The target was photoactive yellow protein: MKLNGPLPFADPALGARLPAVSAGTLDELDYGVVEMDSAGVVLRYNRTESNFSGLNAEQVVGRHFFRDVAPCSNNRRVAQRYEQSALDETIDYVFSLRMKPTPVTLRMLKLATAPTMYLLVQWP

The starting nanobody, numbered sequentially along its chain, was: QVQLQESGGGLVQAGGSLRLSCAASGSIGSIVAMGWYRQAPGKQREFVAISTRSGTYYAGSVKGRFTISRDNAKNTVYLQMNSLEPEDTAVYYCNVRGYYSDYWGQGTQVTVSA

Computed backbone of the complex, before any changes:
């Protein structure tokens, strides 16, 4: 297993690799990364997501993602999927952040043995 | 600018206990989470425990034996390790997460002999 190899959006092992990835490396990814605790509170919010969403990490980290940051995703297609003990699902979705509906691809990741879960966002 | 001081590691017999601590100092800003990871020789670093604003969380292999706690006034996180097994032998790393960066300690060795 490679410790410093590339982290493509579709990597099957991505959920196991992300917890140990540095903030600097997350910031260089070409997709958005939202890391949450199991209650949905944001722990990390990388530069790519910040650039596309228009929200900086200080506005987001420490807040509940689905309730407070992105209520457009507080539904059975996104937020409710995290109620499962494990999750790796990819869907097409429309984010309505800052009143600008934008088509994205979401990958939702949760490992049964991990304390954190992820929303990965591939922006157009 | 942020320094992490880890302590509490060492050699212990199986069934014994150790308490790790990690004090964060310097230009910390807001701390979002503090936690512990470990790495045995030849293996990947793995999650052990994390303390967040919403609670504490543990790897399945340590749940019920290890307890994480924090003293927010001192920016210090603790890991009480009970009922230690040889499989717990590893270097234990403190991790502190802020808004824009994360910090890792240098690691403290825990060795559990049969």
């Amino acid at each position: 297993m490679k410790l410093n190899g590339p982290l493509p959006f579709a990597d099957p092992a991505l959920g196991a690799r992300l917890p140990a990835v540095s903030a600097g490396t997350l910031d260089e990814l070409d997709y958005g990364v939202v890391e949450m605790d199991s209650a949905g509170v944001v722990l990390r919010y990388n530069r790519t997501e910040s650039n596309f969403s228009g929200l900086n990490a200080e506005q987001v980290v420490g807040r509940h993602f689905f309730r407070d940051v992105a209520p457009c995703s507080n539904n059975r297609r996104v937020a409710q999927r995290y109620e499962q003990s494990a999750l790796d699902e990819t869907i097409d979705y429309v984010f309505s952040l800052r009143m600008k509906p934008t088509p994205v691809t979401l990958r939702m990741l949760k490992l049964a043995t991990a304390p954190t879960m992820y929303l990965l966002v591939q922006w157009p | 600018q942020v320094q992490l001081q880890e302590s509490g590691g060492g050699l212990v017999q199986a069934g014994g206990s150790l308490r790790l601590s990690c004090a964060a100092s310097g230009s910390i800003g807001s701390i979002v989470a503090m936690g512990w990871y470990r790495q045995a020789p030849g293996k990947q670093r793995e999650f052990v425990a994390i303390s967040t604003r919403s609670g504490t969380y543990y790897a399945g292999s340590v749940k019920g034996r290890f307890t994480i706690s924090r003293d927010n006034a001192k920016n210090t996180v603790y890991l009480q390790m009970n009922s230690l097994e040889p499989e717990d032998t590893a270097v234990y790393y403190c991790n502190v997460r802020g808004y824009y960066s994360d910090y890792w300690g240098q690691g403290t060795q825990v060795t559990v002999s049969a």

Every structure and every effect of a mutation here was predicted by computer, not measured.

## Design 1

S54V/R97E appeared to impair predicted binding. In the parent, our best design so far, Ser54 in CDR2 hydrogen-bonded to target Asp37. Arg97 in CDR3 formed a salt bridge with target Glu35 and a hydrogen bond to the backbone of target Pro19. The variant could not be placed reliably, perhaps because valine lacked the hydroxyl and glutamate set one negative charge against another.

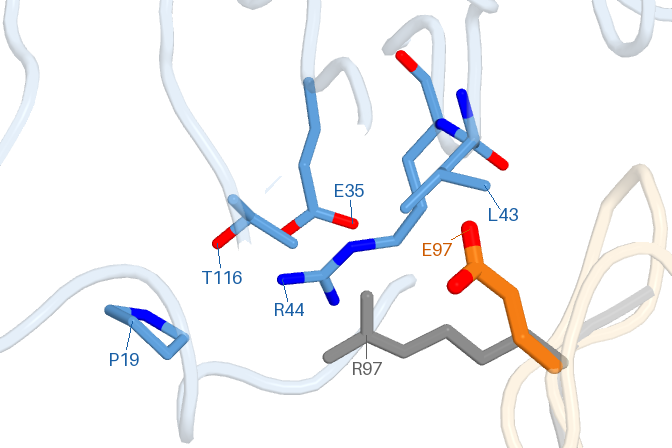
R97E overlaid on the parent's pose, with the old side chain gray, the new one orange, and target residues, including Pro19, Glu35 and Arg44, blue. Only one of the repeated predictions is pictured each time, with dashes for its possible hydrogen bonds; only those that persist from model to model count as bonds in the text.

## Design 2

With A33V/D102S, predicted binding deteriorated versus the parent. Binder Ala33 had no steady contact, but binder Asp102 paired with target Arg44 and hydrogen-bonded to the backbone of target Ala23. No convincing complex emerged. Losing that charge may have mattered, though the larger valine could also have been responsible.

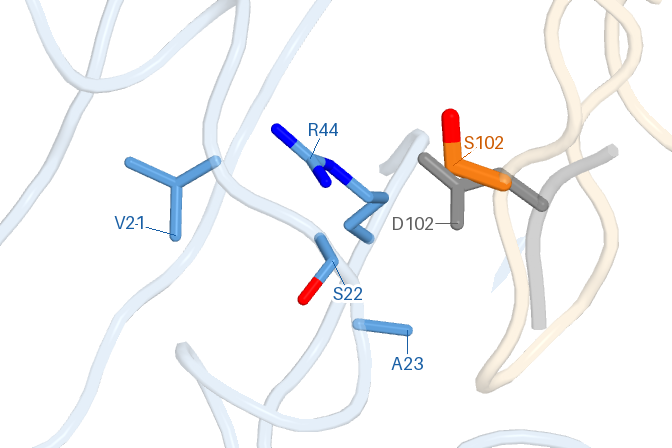
D102S beside target Ser22, Ala23 and Arg44.

## Design 3

The T52Y/Y57S variant, built from the same parent, was predicted to be the weaker binder. Binder Thr52 had hydrogen-bonded to target Asp37 and leaned on target Leu43, while binder Tyr57 lay against target Asp37 and Pro115. The binding mode became uncertain, plausibly because one position was crowded and the other hollowed out.

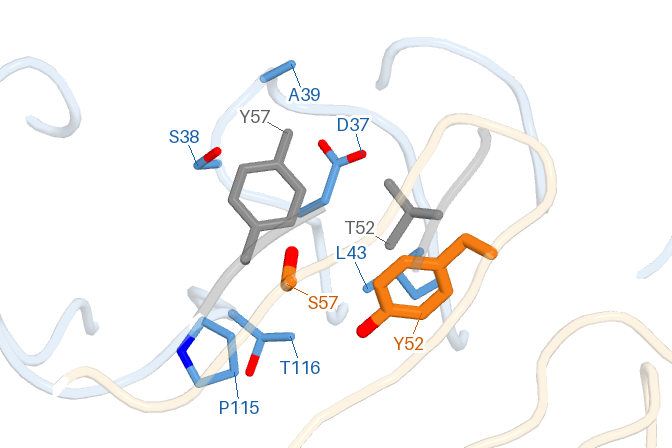
T52Y/Y57S with target Asp37, Leu43 and Pro115.

## Design 4

The modelled interface after I50P/S101N was plausibly less stable. Binder Ile50 and Ser101 had only grazed target Pro115 and Ala23, respectively, so lost contacts hardly explained why the variant found no clear position. Proline, which lacks a backbone NH, may have disturbed the strand leading into CDR2.

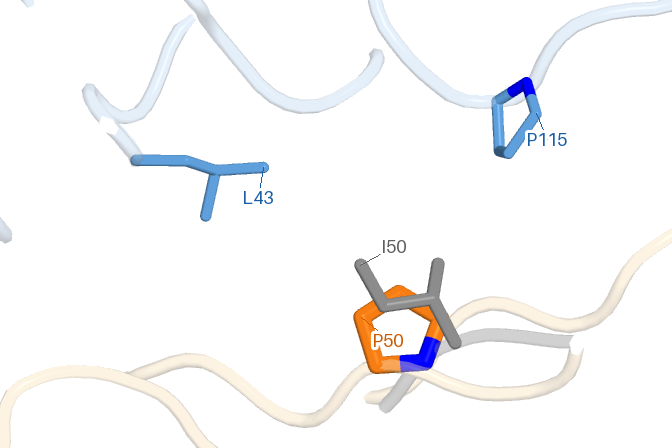
I50P near target Leu43 and Pro115.

## Design 5

A33E appeared to weaken predicted binding. Ala33 in CDR1 had no lasting target contact, yet replacing it left the complex poorly defined. A longer, charged side chain may have fitted badly near target Glu35 and Leu43. Together with design 2, this suggested limited room here.

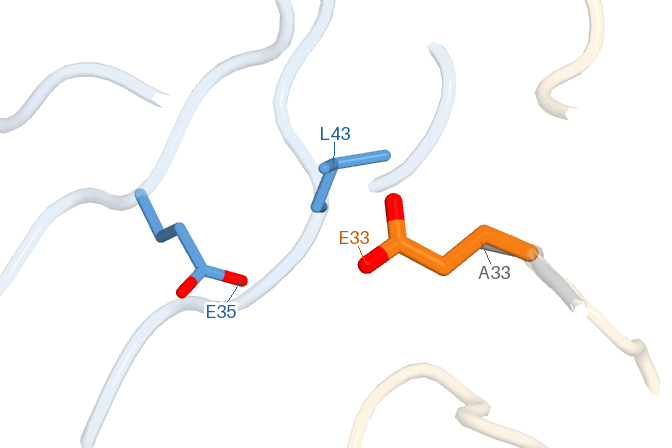
A33E overlaid on the parent's pose, with target Glu35 and Leu43.

## Design 6

With S54F, computed binding fell below the parent's. Phenylalanine could not supply the hydrogen bond that binder Ser54 had made to target Asp37, and no dependable arrangement was found. The missing hydroxyl, the bulky ring or both could have been the cause.

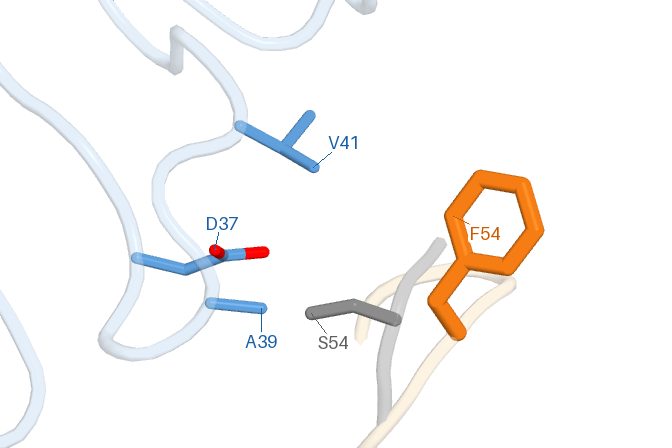
S54F overlaid on the parent's pose, with target Asp37, Ala39 and Val41.

## Design 7

The I50L/Y100F variant was predicted to be neither stronger nor weaker than the parent. Binder Leu50 rested more fully on target Pro115, and binder Phe100 kept the tyrosine's contacts with target Ala57 and Glu58, while binder Tyr99 lost touch with that alanine. The hydroxyl at position 100 therefore seemed dispensable. Neither mutation was kept.

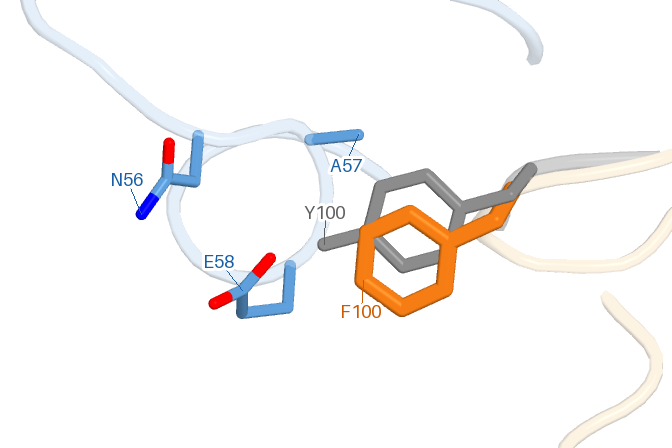
Y100F beside target Asn56, Ala57 and Glu58.

## Design 8

After Y99I, the predicted interface was plausibly more stable. Tyr99 in CDR3 had covered target Ala57, Glu58 and Val61, and isoleucine retained the first two. Elsewhere, binder Arg53 gained a hydrogen bond to the backbone of target Gly62, and binder Tyr57 and Asp102 settled against target Ser38 and Ala23, respectively. The compact, branched side chain may have let the loops seat better. This design became the parent.

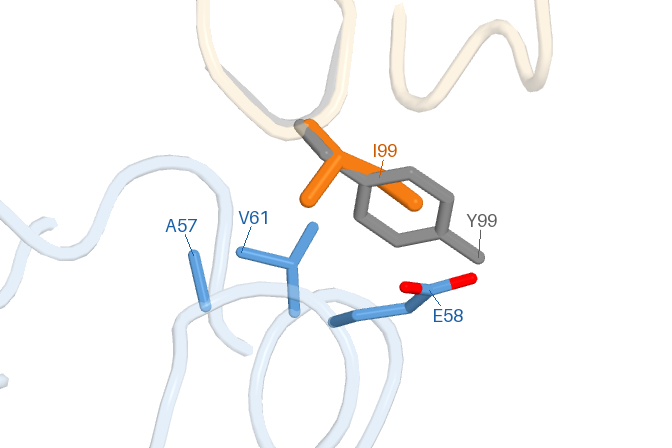
Y99I with target Ala57, Glu58 and Val61.

## Design 9

T56N/G98L appeared to improve predicted binding. Neither position, in CDR2 and CDR3 respectively, held a steady target contact before or after. Instead, the binder's framework residues Tyr37 and Arg45 gained contacts with target Pro19 and Ala20. The effect was presumably indirect, perhaps through loop shape, and could not be assigned to either mutation. Both were carried forward.

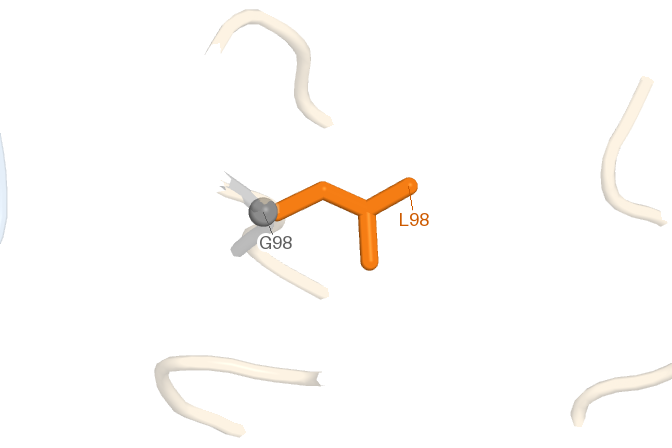
G98L, with no target residue close enough to draw.

## Design 10

With S54T/Y58L, predicted binding improved over the parent. Binder Thr54 preserved the hydrogen bond to target Asp37 and added packing against target Ala39 and Val41, a plausible benefit of having a methyl beside the hydroxyl. Binder position 58 still only brushed target Pro115. In the framework, Tyr37 reached target Ala20 and Phe47 reached target Pro19 and Thr116, although binder Arg97 lost its hydrogen bond to that proline's backbone. Both mutations entered the parent, their separate contributions unknown.

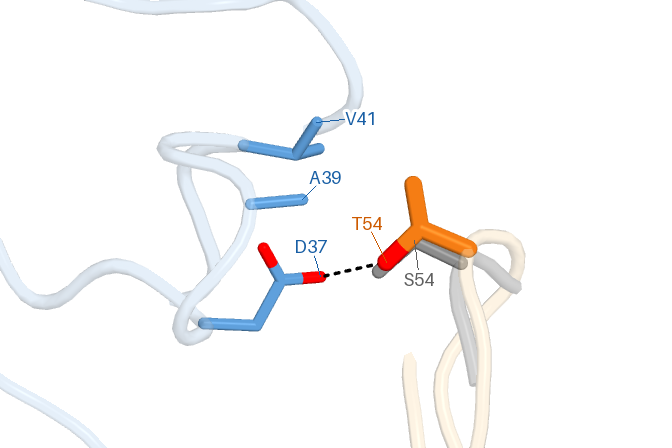
S54T beside target Asp37, Ala39 and Val41.

## Design 11

The V32N/Y100F variant, built from this new parent, was predicted to be a far weaker binder. Val32 in CDR1 had sat on target Leu43 and Val61, and binder Tyr100 on target Ala57 and Glu58. The variant had no trustworthy placement. Since Y100F had been tolerated in design 7, suspicion fell on putting polar asparagine against a hydrophobic patch.

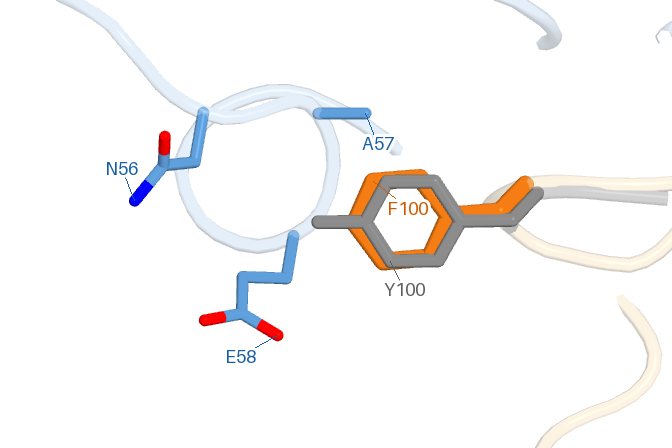
Y100F near target Asn56, Ala57 and Glu58.

## Design 12

The modelled interface after V32N/R53V was plausibly much less stable. Binder Asn32 still touched target Val61 but traded packing on target Leu43 for a hydrogen bond to its backbone. Binder Val53 lost the arginine's bond to target Gly62 and merely skimmed target Val41. Binder Arg45 and Phe47 also shed contacts, despite gains at Thr54 and Arg97. The new interactions apparently did not repay the losses, though either mutation could have dominated.

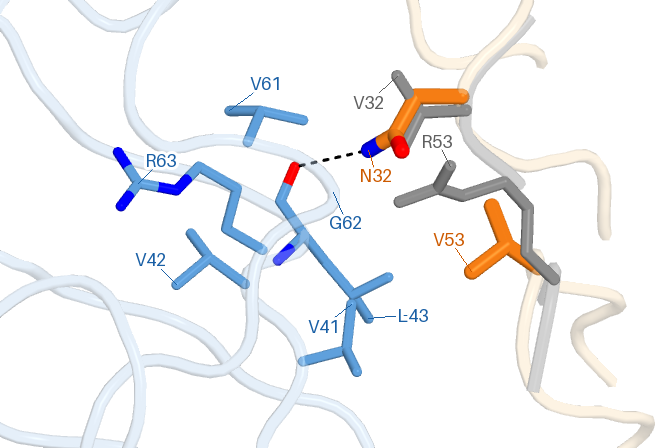
V32N/R53V with target Val41, Leu43, Val61 and Gly62.

## Design 13

Y100W/D102N appeared to impair predicted binding severely. Binder Tyr100 had rested on target Ala57 and Glu58, while binder Asp102 in this parent touched target Ser22 and hydrogen-bonded to the backbone of target Ala23. The variant's orientation was unresolved. Tryptophan may have been too large, or neutral asparagine a poorer neighbour for target Arg44.

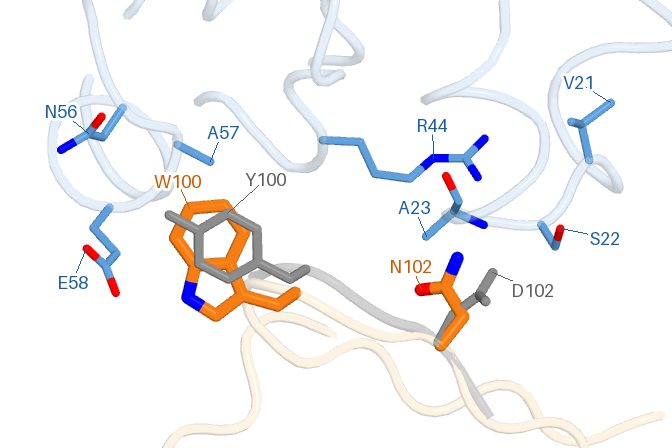
Y100W/D102N overlaid on the parent's pose, with target Ser22, Ala23, Arg44, Ala57 and Glu58.

## Design 14

With R97K/Y100S, expected binding declined versus the parent. Binder Lys97 kept the arginine's salt bridge to target Glu35 and its contact with the like-charged target Arg44. Binder Ser100, however, scarcely reached target Ala57 and Glu58, where the ring had lain. Binder Asp102 regained its salt bridge to target Arg44, but framework Tyr37 and Phe47 lost contacts. The missing ring was a plausible cause, although lysine may have contributed.

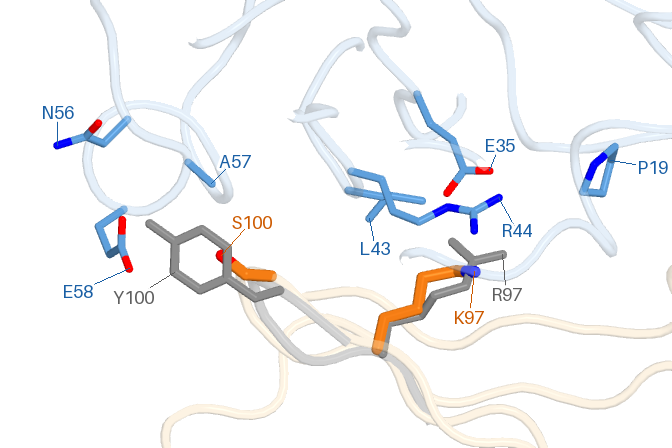
R97K/Y100S with target Glu35, Arg44, Ala57 and Glu58.

## Design 15

The I99M variant was predicted to bind far more weakly than its parent. Binder Ile99 by now touched target Ala57, Glu58 and Val61, and so did methionine, leaving the result unexplained locally. Farther away, binder Gly60 lost a backbone hydrogen bond with target Ala112 and binder Thr52 lost packing against target Asp37, while binder Arg97 and Asp102 gained contacts. The longer, unbranched chain may have shifted how the nanobody sat.

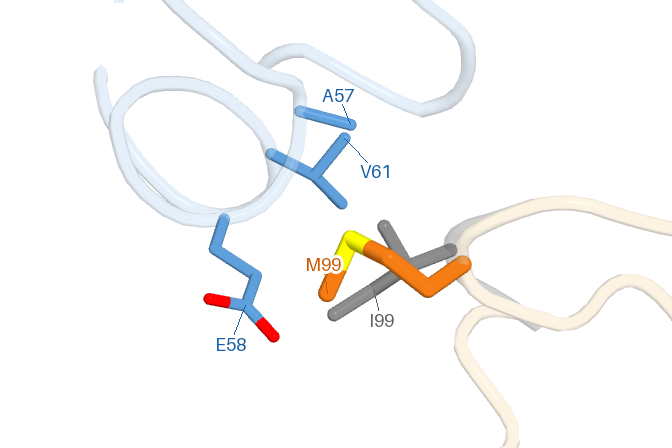
I99M beside target Ala57, Glu58 and Val61.

## Design 16

After T52K/D102W, the computed interface was plausibly far less stable. Binder Thr52 had hydrogen-bonded to target Asp37 and nestled against target Leu43, and binder Asp102 had engaged target Ser22 and Ala23. No credible complex was obtained. Although lysine could in principle pair with aspartate, both replacements were probably too large for sites held by short polar residues.

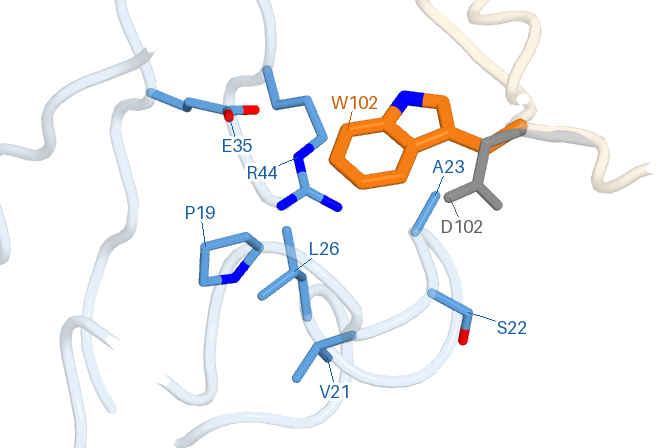
D102W overlaid on the parent's pose, with target Ser22, Ala23 and Arg44.

## What the target wanted

Design 10 was the best overall, carrying S54T/T56N/Y58L/G98L/Y99I, and was predicted to bind far better than the starting nanobody, with a confidently modelled interface.

Its sequence was: QVQLQESGGGLVQAGGSLRLSCAASGSIGSIVAMGWYRQAPGKQREFVAISTRTGNYLAGSVKGRFTISRDNAKNTVYLQMNSLEPEDTAVYYCNVRLIYSDYWGQGTQVTVSA

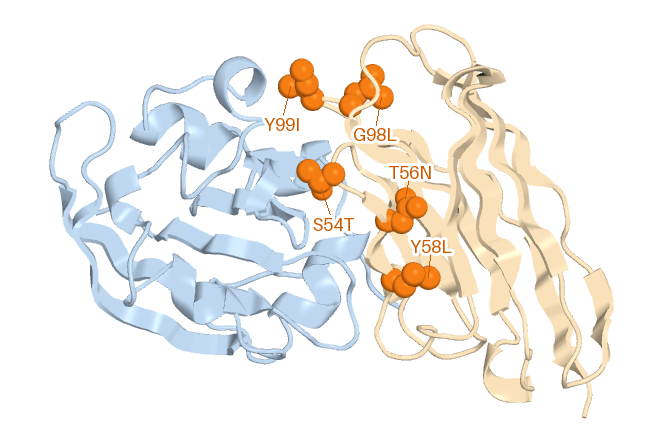
The final complex, with the target pale blue, the binder pale orange and side chains that differ from the start as orange spheres.

The predictions favored small hydroxyl-bearing residues at binder positions 52 and 54, both hydrogen-bonding to target Asp37, with Thr54 also covering target Ala39 and Val41. Nearby, binder Val32 met the hydrophobic target Leu43 and Val61, and binder Arg53 held the backbone of target Gly62.

In CDR3, they favored a positive charge at 97 facing target Glu35, isoleucine at 99 and a single aromatic ring at 100 over target Ala57 and Glu58, and aspartate at 102 beside target Ala23. The binder's Tyr37, Arg45, Phe47, Ile50, Tyr57 and Trp104 broadened the interface across target Pro19, Ala20, Pro115 and Thr116.

The clearest things to avoid in the binder, each tested alone, were glutamate at 33, phenylalanine at 54 and methionine at 99. Paired mutations argued more tentatively against asparagine at 32, proline at 50, bulk at 52, charge reversal at 97, serine or tryptophan at 100, and replacing Asp102.